User: The target is the phosphohistidine phosphatase SixA, and the binder is a 94-residue minibinder. How does the starting design sit?

Target: MKTLLLMRHAKSDWGDPRLPDSARPLNARGRRAATALGHWLRAQNLHPDQILCSSSVRTRETCARLKLDTAPDLIDSLYLAEADEMLAVLRRASGDLVLMLGHNPGIAEFAALLVAKAPDHDRFEDYPTGATLLVQFDIADWSALQPGTGSALHFLTPHDLP

Starting design: HRSRPGSSAAAAALSRLAARLQRLIRRLRRQLRQFARELRQRRRRARRHGGTSGSRRRTAALVQAEQRATAAREQAFRAEVAVRRALRRLRRSQ

Backbone model:
């Protein structure tokens, strides 16, 4: 049994036109949302044992604000990755509960690619900032992962949090 | 819950148009992604040779172009989702 938390970074700041896209940080709302997502993970007893994080500032800041015990693996190929690139990275994972932090549109398409049935949530299709899918696969090794086989256990956005 | 009998041909035509629009938007998304990657590579090379005012101006222009291409790709994705939703609503009204 393998489980994935698939999270899009929290809301980012567009205020500094000199920053390359990969260096844009979270804005204040995004920082609050990332903190709330961390509280939700702990409340659900979800403790990732491997974190695959895009190397951009906004994904790294989201991860840091989750306050997890596991250090992230920073993976350049997840930065603005398409769904097939994300699949290739996930198939090399070794953890039992993996957190992957990435970007639209690839992450929305990857989420849709993974699940046997889309969760009943209006925002699953467009995957807004901070959107998080919890999905489970009946496999012993991530290298056996097949698209369309995931059981979606939960999907939420920061607006869903108390 | 009545569908109008005369609207079926129009609904089929709109479905075909929506499908064509989705294909065009996907192609645009791929082109914008490739363009943004090329701009990032040029920016990284320009920074390695930086130190001149010309190099810094070129780097700044590449940063802005990269930001715009990345934002446009996300906008194209949102348009694709909107078309998909409209198509589903149309099919339910048949």
């Amino acid at each position: 049994m393998k489980t994935l938390l698939l999270m899009r970074h929290a809301k980012s700041d567009w205020g500094d036109p000199r920053l390359p896209d990969s260096a844009r940080p979270l804005n204040a709302r995004g920082r609050r949302a990332a903190t709330a997502l961390g509280h939700w993970l702990r409340a659900q007893n979800l403790h990732p044992d491997q974190i695959l994080c895009s190397s951009s500032v906004r994904t790294r800041e989201t991860c840091a604000r989750l306050k997890l015990d596991t250090a992230p693996d920073l993976i350049d190929s997840l930065y603005l990755a398409e769904a097939d690139e994300m699949l290739a990275v996930l198939r090399r994972a070794s953890g039992d509960l993996v957190l992957m932090l990435g970007h639209n549109p690839g992450i929305a398409e990857f989420a849709a690619l993974l699940v046997a049935k889309a969760p009943d949530h209006d925002r699953f299709e467009d995957y807004p900032t901070g959107a998080t899918l919890l999905v489970q696969f009946d496999i012993a090794d991530w290298s056996a992962l097949q698209p369309g086989t995931g059981s979606a256990l939960h999907f939420l956005t920061p607006h869903d949090l108390p | 819950h009545r569908s109008r009998p005369g609207s079926s041909a129009a609904a089929a035509a709109l479905s075909r148009l929506a499908a064509r629009l989705q294909r065009l938007i996907r192609r645009l998304r791929r082109q914008l992604r490739q363009f943004a990657r090329e701009l990032r590579q040029r920016r990284r090379r320009a920074r390695r040779h930086g130190g001149t005012s010309g190099s810094r101006r070129r780097t700044a222009a590449l940063v802005q172009a990269e930001q715009r291409a990345t934002a446009a790709r996300e906008q194209a994705f949102r348009a694709e989702v909107a078309v998909r939703r409209a198509l589903r609503r149309l099919r339910r009204s048949q």

Reply: Two binder helices lie against a largely acidic surface. The first reaches target Tyr79, Leu80, Glu82, Glu85 and Glu109. The second runs from the target loop around Pro20, past Pro105, to Glu125 and Asp126. All structures and binding outcomes here are computed predictions, not measurements.

User: Binder Ser15, in the first helix, has no steady target contact. What's the verdict on Ser15 to Arg?

Reply: Indifferent: no real change is predicted. The arginine finds no lasting partner either, so the parent sequence stays.

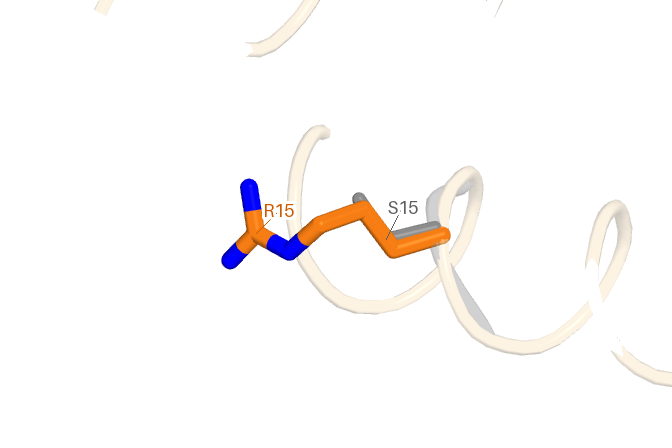
Ser15 to Arg, with no target residue near enough to draw; close-ups show old side chains gray, new ones orange and target residues blue. Only one of the repeated predictions is pictured each time, with dashes for its possible hydrogen bonds; the text goes by what most predictions agree on, which may be fewer bonds.

User: Gln67, in the second helix, hydrogen-bonds to the backbone of target Leu19. Does Gln67 to Glu diminish binding?

Reply: Yes, predicted binding is diminished. Glu67 contacts target Asp21 instead, and binder Arg26 and Arg33 each lose a salt bridge. An acid probably sits poorly beside that aspartate.

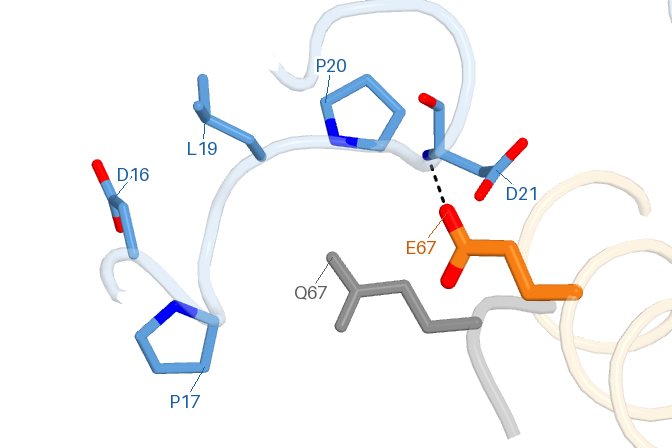
Gln67 to Glu beside target Leu19, Pro20 and Asp21.

User: Binder Arg43 and Val63 both rest on target Pro20. Do Arg43 to Glu, Val63 to Trp and Gln67 to Trp leave affinity intact?

Reply: No, predicted affinity drops. Trp63 meets target Arg18 and Pro20, and Trp67 meets Trp14 and Pro17, but Glu43 loses contact and both salt bridges to target Glu109 disappear. The bulky rings may displace the first helix.

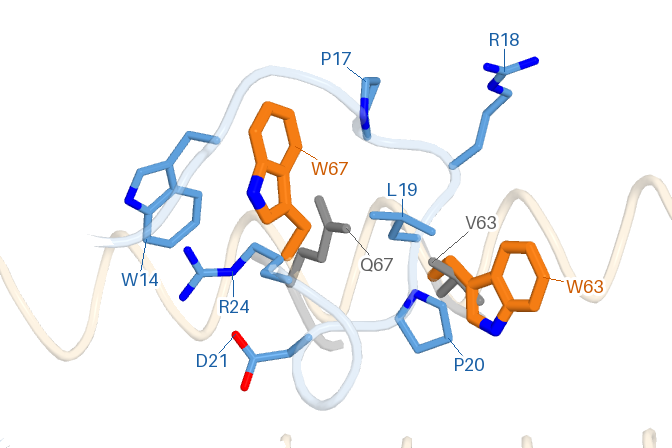
Val63 to Trp and Gln67 to Trp near target Trp14, Pro17, Arg18 and Pro20.

User: Binder Arg29 pairs with target Glu109, Arg73 with Glu82, and Phe77 covers Asn104, Pro105, Ala108 and Asp126. How do Arg29 to Glu, Arg73 to Glu and Phe77 to Leu fare?

Reply: Very unfavorably: predicted binding is far weaker, and no reliable pose emerges. Two new acids facing acids could explain it, though the smaller leucine may contribute.

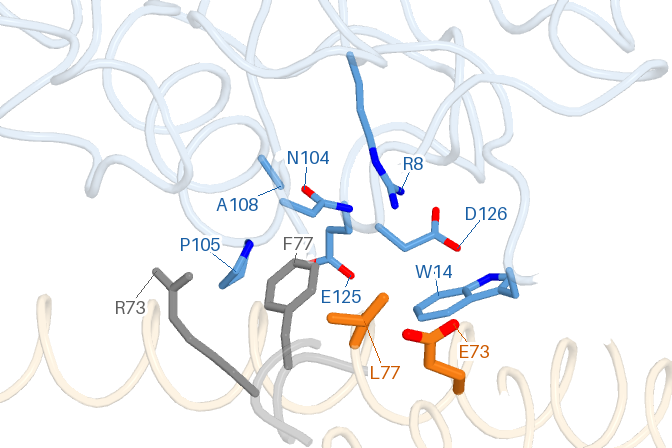
Arg73 to Glu and Phe77 to Leu near target Asn104, Pro105 and Asp126.

User: Binder Thr70 touches target Asp21 and Leu80. Is binding diminished by Thr70 to Met with Arg43 to Thr and Phe77 to Leu?

Reply: Yes, in the model, and the pose shifts. Met70 reaches target Leu80 and Pro105, Thr43 has no steady partner, and Leu77 retains only Asp126. Losing the broad aromatic face is a plausible cause, but it isn't isolated.

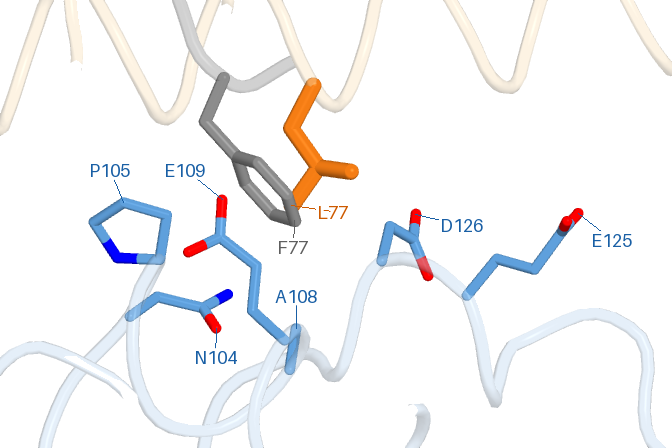
Phe77 to Leu near target Asn104, Pro105, Ala108 and Asp126.

User: Binder Arg33 pairs with target Glu82 and Glu85 and bonds to Leu80's backbone, while Arg40 lies on Tyr79. Does affinity survive Arg33 to Asn, Arg40 to Ile and Arg73 to Asn?

Reply: No, it is expected to drop. Asn33 hydrogen-bonds to target Leu80 and Glu82, Ile40 keeps Tyr79, and Asn73 touches Pro105. Removing three positive charges at once may cost too much against this acidic surface.

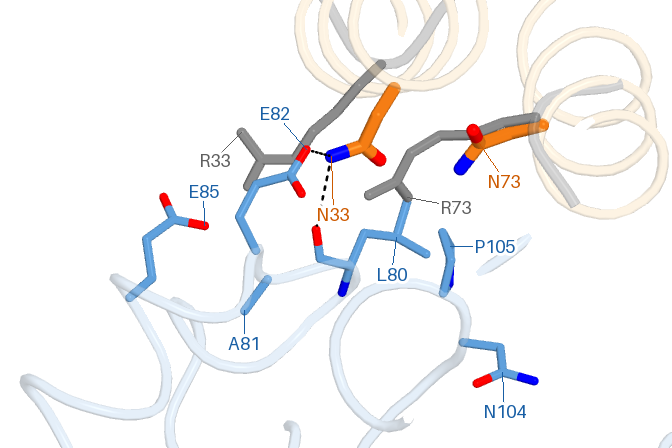
Arg33 to Asn and Arg73 to Asn near target Leu80, Glu82, Glu85 and Pro105.

User: What's the verdict on Arg33 to Leu alone?

Reply: Favorable: stronger predicted binding, so this becomes the parent sequence. Leu33 simply packs against target Glu82, giving up the salt bridges and backbone bond. The contacts don't explain the gain, though exposed salt bridges often earn little because water competes for both partners.

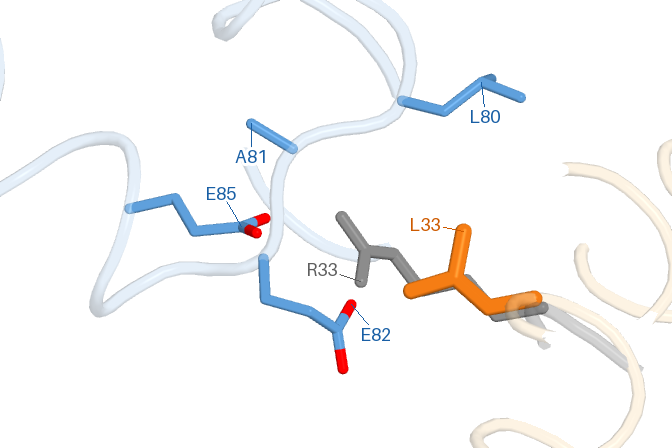
Arg33 to Leu beside target Leu80, Glu82 and Glu85.

User: Binder Glu74 forms a salt bridge with target Arg8. Does Glu74 to Ala, with Arg43 to Ala and Gln67 to His, diminish binding?

Reply: Yes, the prediction is weaker. Neither alanine holds a contact, and His67 trades its backbone bond for packing on target Trp14 and Asp21, which apparently doesn't compensate.

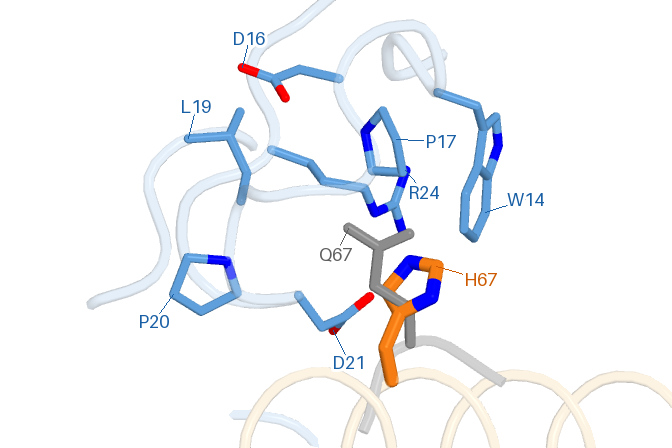
Gln67 to His near target Trp14, Leu19 and Asp21.

User: Binder Glu66 grazes target Pro20, Asp21 and Tyr79, and Val81 sits on Glu125 and Asp126. Do Glu66 to Asp, Glu74 to Gln and Val81 to Ile preserve affinity?

Reply: No, predicted affinity falls sharply. Ile81 keeps both partners, but Asp66 only brushes target Tyr79, Gln74 loses the Arg8 salt bridge, and binder Arg37, Arg43 and Arg73 shed contacts. These conservative changes may together disturb the fit.

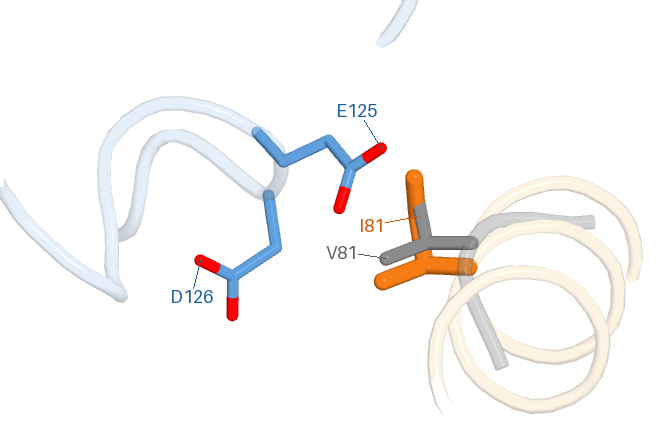
Val81 to Ile against target Glu125 and Asp126.

User: Back to Thr70, on target Asp21 and Leu80. What's the verdict on Thr70 to Val?

Reply: Indifferent: predicted binding is about the same, and the mutation isn't kept. The similarly sized valine touches target Trp14 and Asp21, suggesting the hydroxyl is dispensable.

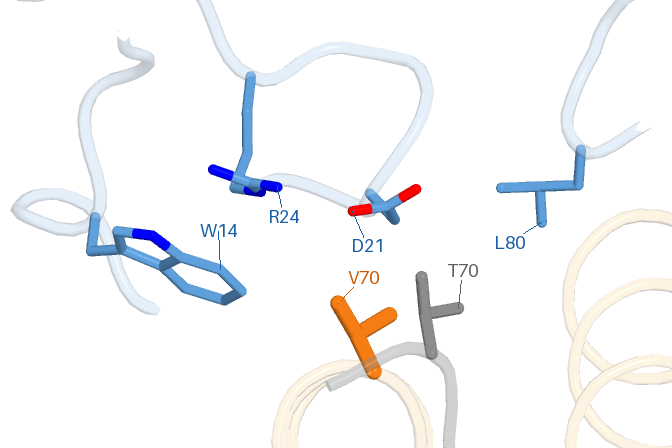
Thr70 to Val among target Trp14, Asp21 and Leu80.

User: Binder Ala71 touches target Trp14. Is binding diminished in the Ala71 to Phe mutant?

Reply: No, it is predicted to be essentially unchanged. The larger ring finds no partner beyond that tryptophan, and the parent sequence stands.

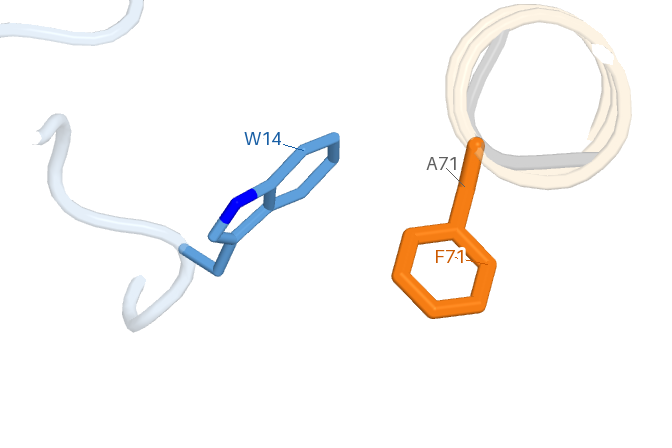
Ala71 to Phe beside target Trp14.

User: Binder Arg85 pairs with target Glu125 and Asp126 and bonds to Asp122's backbone, though it lies near Arg123. Does Arg85 to Leu leave affinity intact?

Reply: No, computed affinity drops. Leucine scarcely reaches target Glu125. This acidic patch seems to need the arginine's charge and hydrogen bonds, despite the positive neighbor.

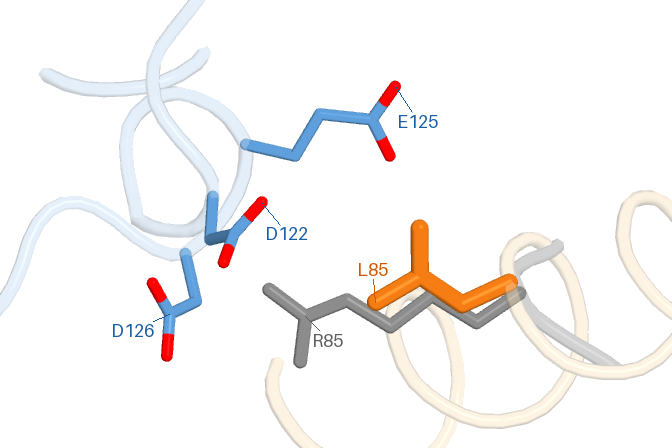
Arg85 to Leu near target Asp122, Glu125 and Asp126.

User: Binder Ala36 has no steady contact, and Val63 touches target Arg18 and Pro20. What's the verdict on Ala36 to His, Val63 to Ile and Thr70 to Val?

Reply: Favorable: predicted binding strengthens, giving a new parent sequence. His36 packs against target Tyr79, Ile63 adds Leu19, and Val70 meets Trp14 and Asp21. Binder Arg29 also moves from target Glu109 to Leu80, Glu82 and Glu85. Val70 did little alone, so the added packing at 36 and 63 probably matters, though their shares are unknown.

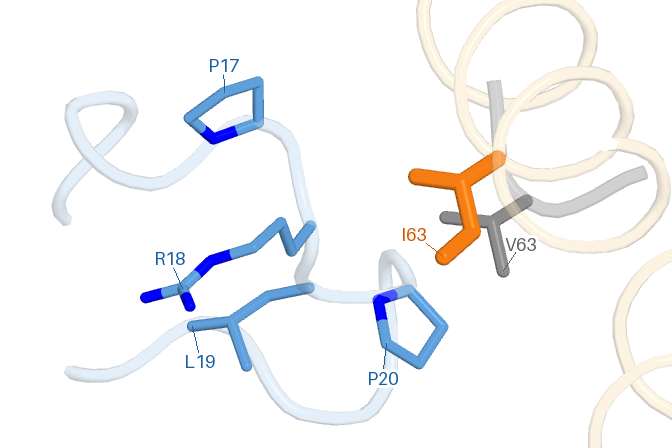
Val63 to Ile against target Arg18, Leu19 and Pro20.

User: Binder Leu32 rests on target Leu80, Glu66 now packs on Pro20 and bonds to Asp21's backbone, and Arg88 pairs with Glu125. Do Leu32 to Gln, Glu66 to Val and Arg88 to Gln diminish binding?

Reply: Yes, greatly, by prediction. Gln32 still touches target Leu80, but Val66 and Gln88 hardly reach their partners. Losing a hydrogen bond and a salt bridge together may be responsible.

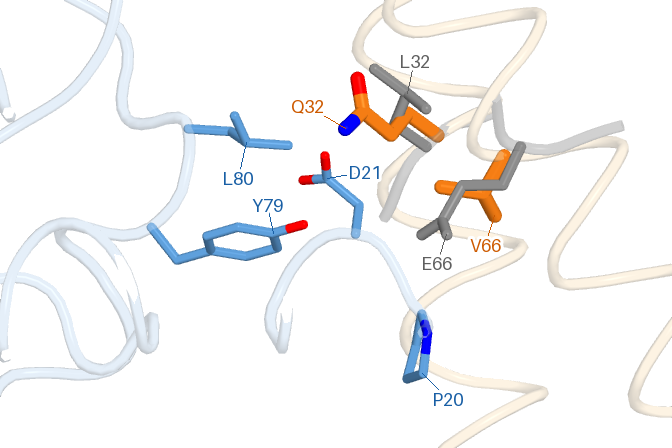
Leu32 to Gln and Glu66 to Val near target Pro20, Asp21, Tyr79 and Leu80.

User: Binder Glu74 now only skims target Trp14, while Arg85 and Arg88 both hold Glu125. Is affinity intact after Glu74 to Lys, Arg85 to Tyr and Arg88 to Lys?

Reply: No, predicted affinity plunges and the binder docks differently. Lys74 touches target Trp14, Tyr85 moves to the region around Pro105 and Glu109, and Lys88 pairs with Glu85. The arginines may have been holding the helix in register.

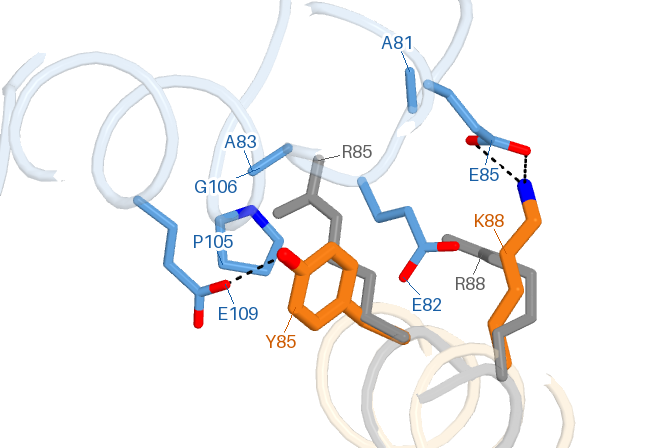
Arg85 to Tyr and Arg88 to Lys near target Glu85, Pro105 and Glu109, with the old binder laid onto the new pose.

User: Which design comes out best?

Reply: The one carrying Arg33 to Leu, Ala36 to His, Val63 to Ile and Thr70 to Val. It is predicted to bind far better than the start, with a confidently modelled interface.

Final design: HRSRPGSSAAAAALSRLAARLQRLIRRLRRQLLQFHRELRQRRRRARRHGGTSGSRRRTAALIQAEQRAVAAREQAFRAEVAVRRALRRLRRSQ

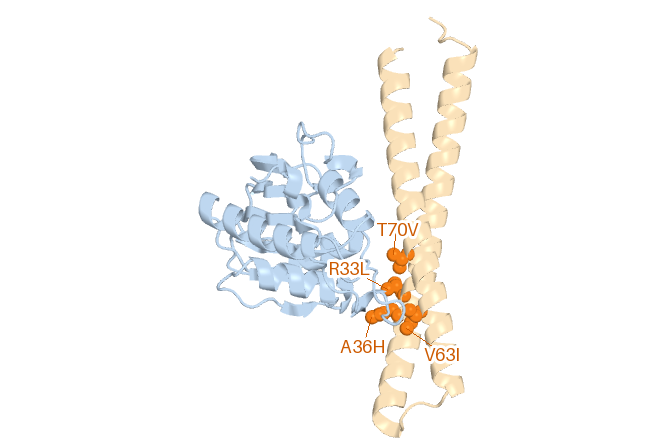
The final complex, target pale blue and binder pale orange, with changed side chains as orange spheres.

User: So what does this target want from a binder?

Reply: The predictions favor snug packing backed by well-placed positive charge. Binder Leu32 and Leu33 cover target Leu80, His36 meets Tyr79, Ile63 and Val70 fit the stretch from Trp14 to Asp21, and Phe77 lies over Pro105. Gln67 and Glu66 bond to the target's backbone. Arg29 engages target Glu85, while Arg84, Arg85 and Arg88 surround Glu125.

They disfavor an acid at binder position 67 and leucine at 85. With less certainty, since these mutations came in groups, they also disfavor acids at 29 and 73, tryptophans at 63 and 67, a smaller residue at 77, and replacing Glu66, Glu74 or Arg88.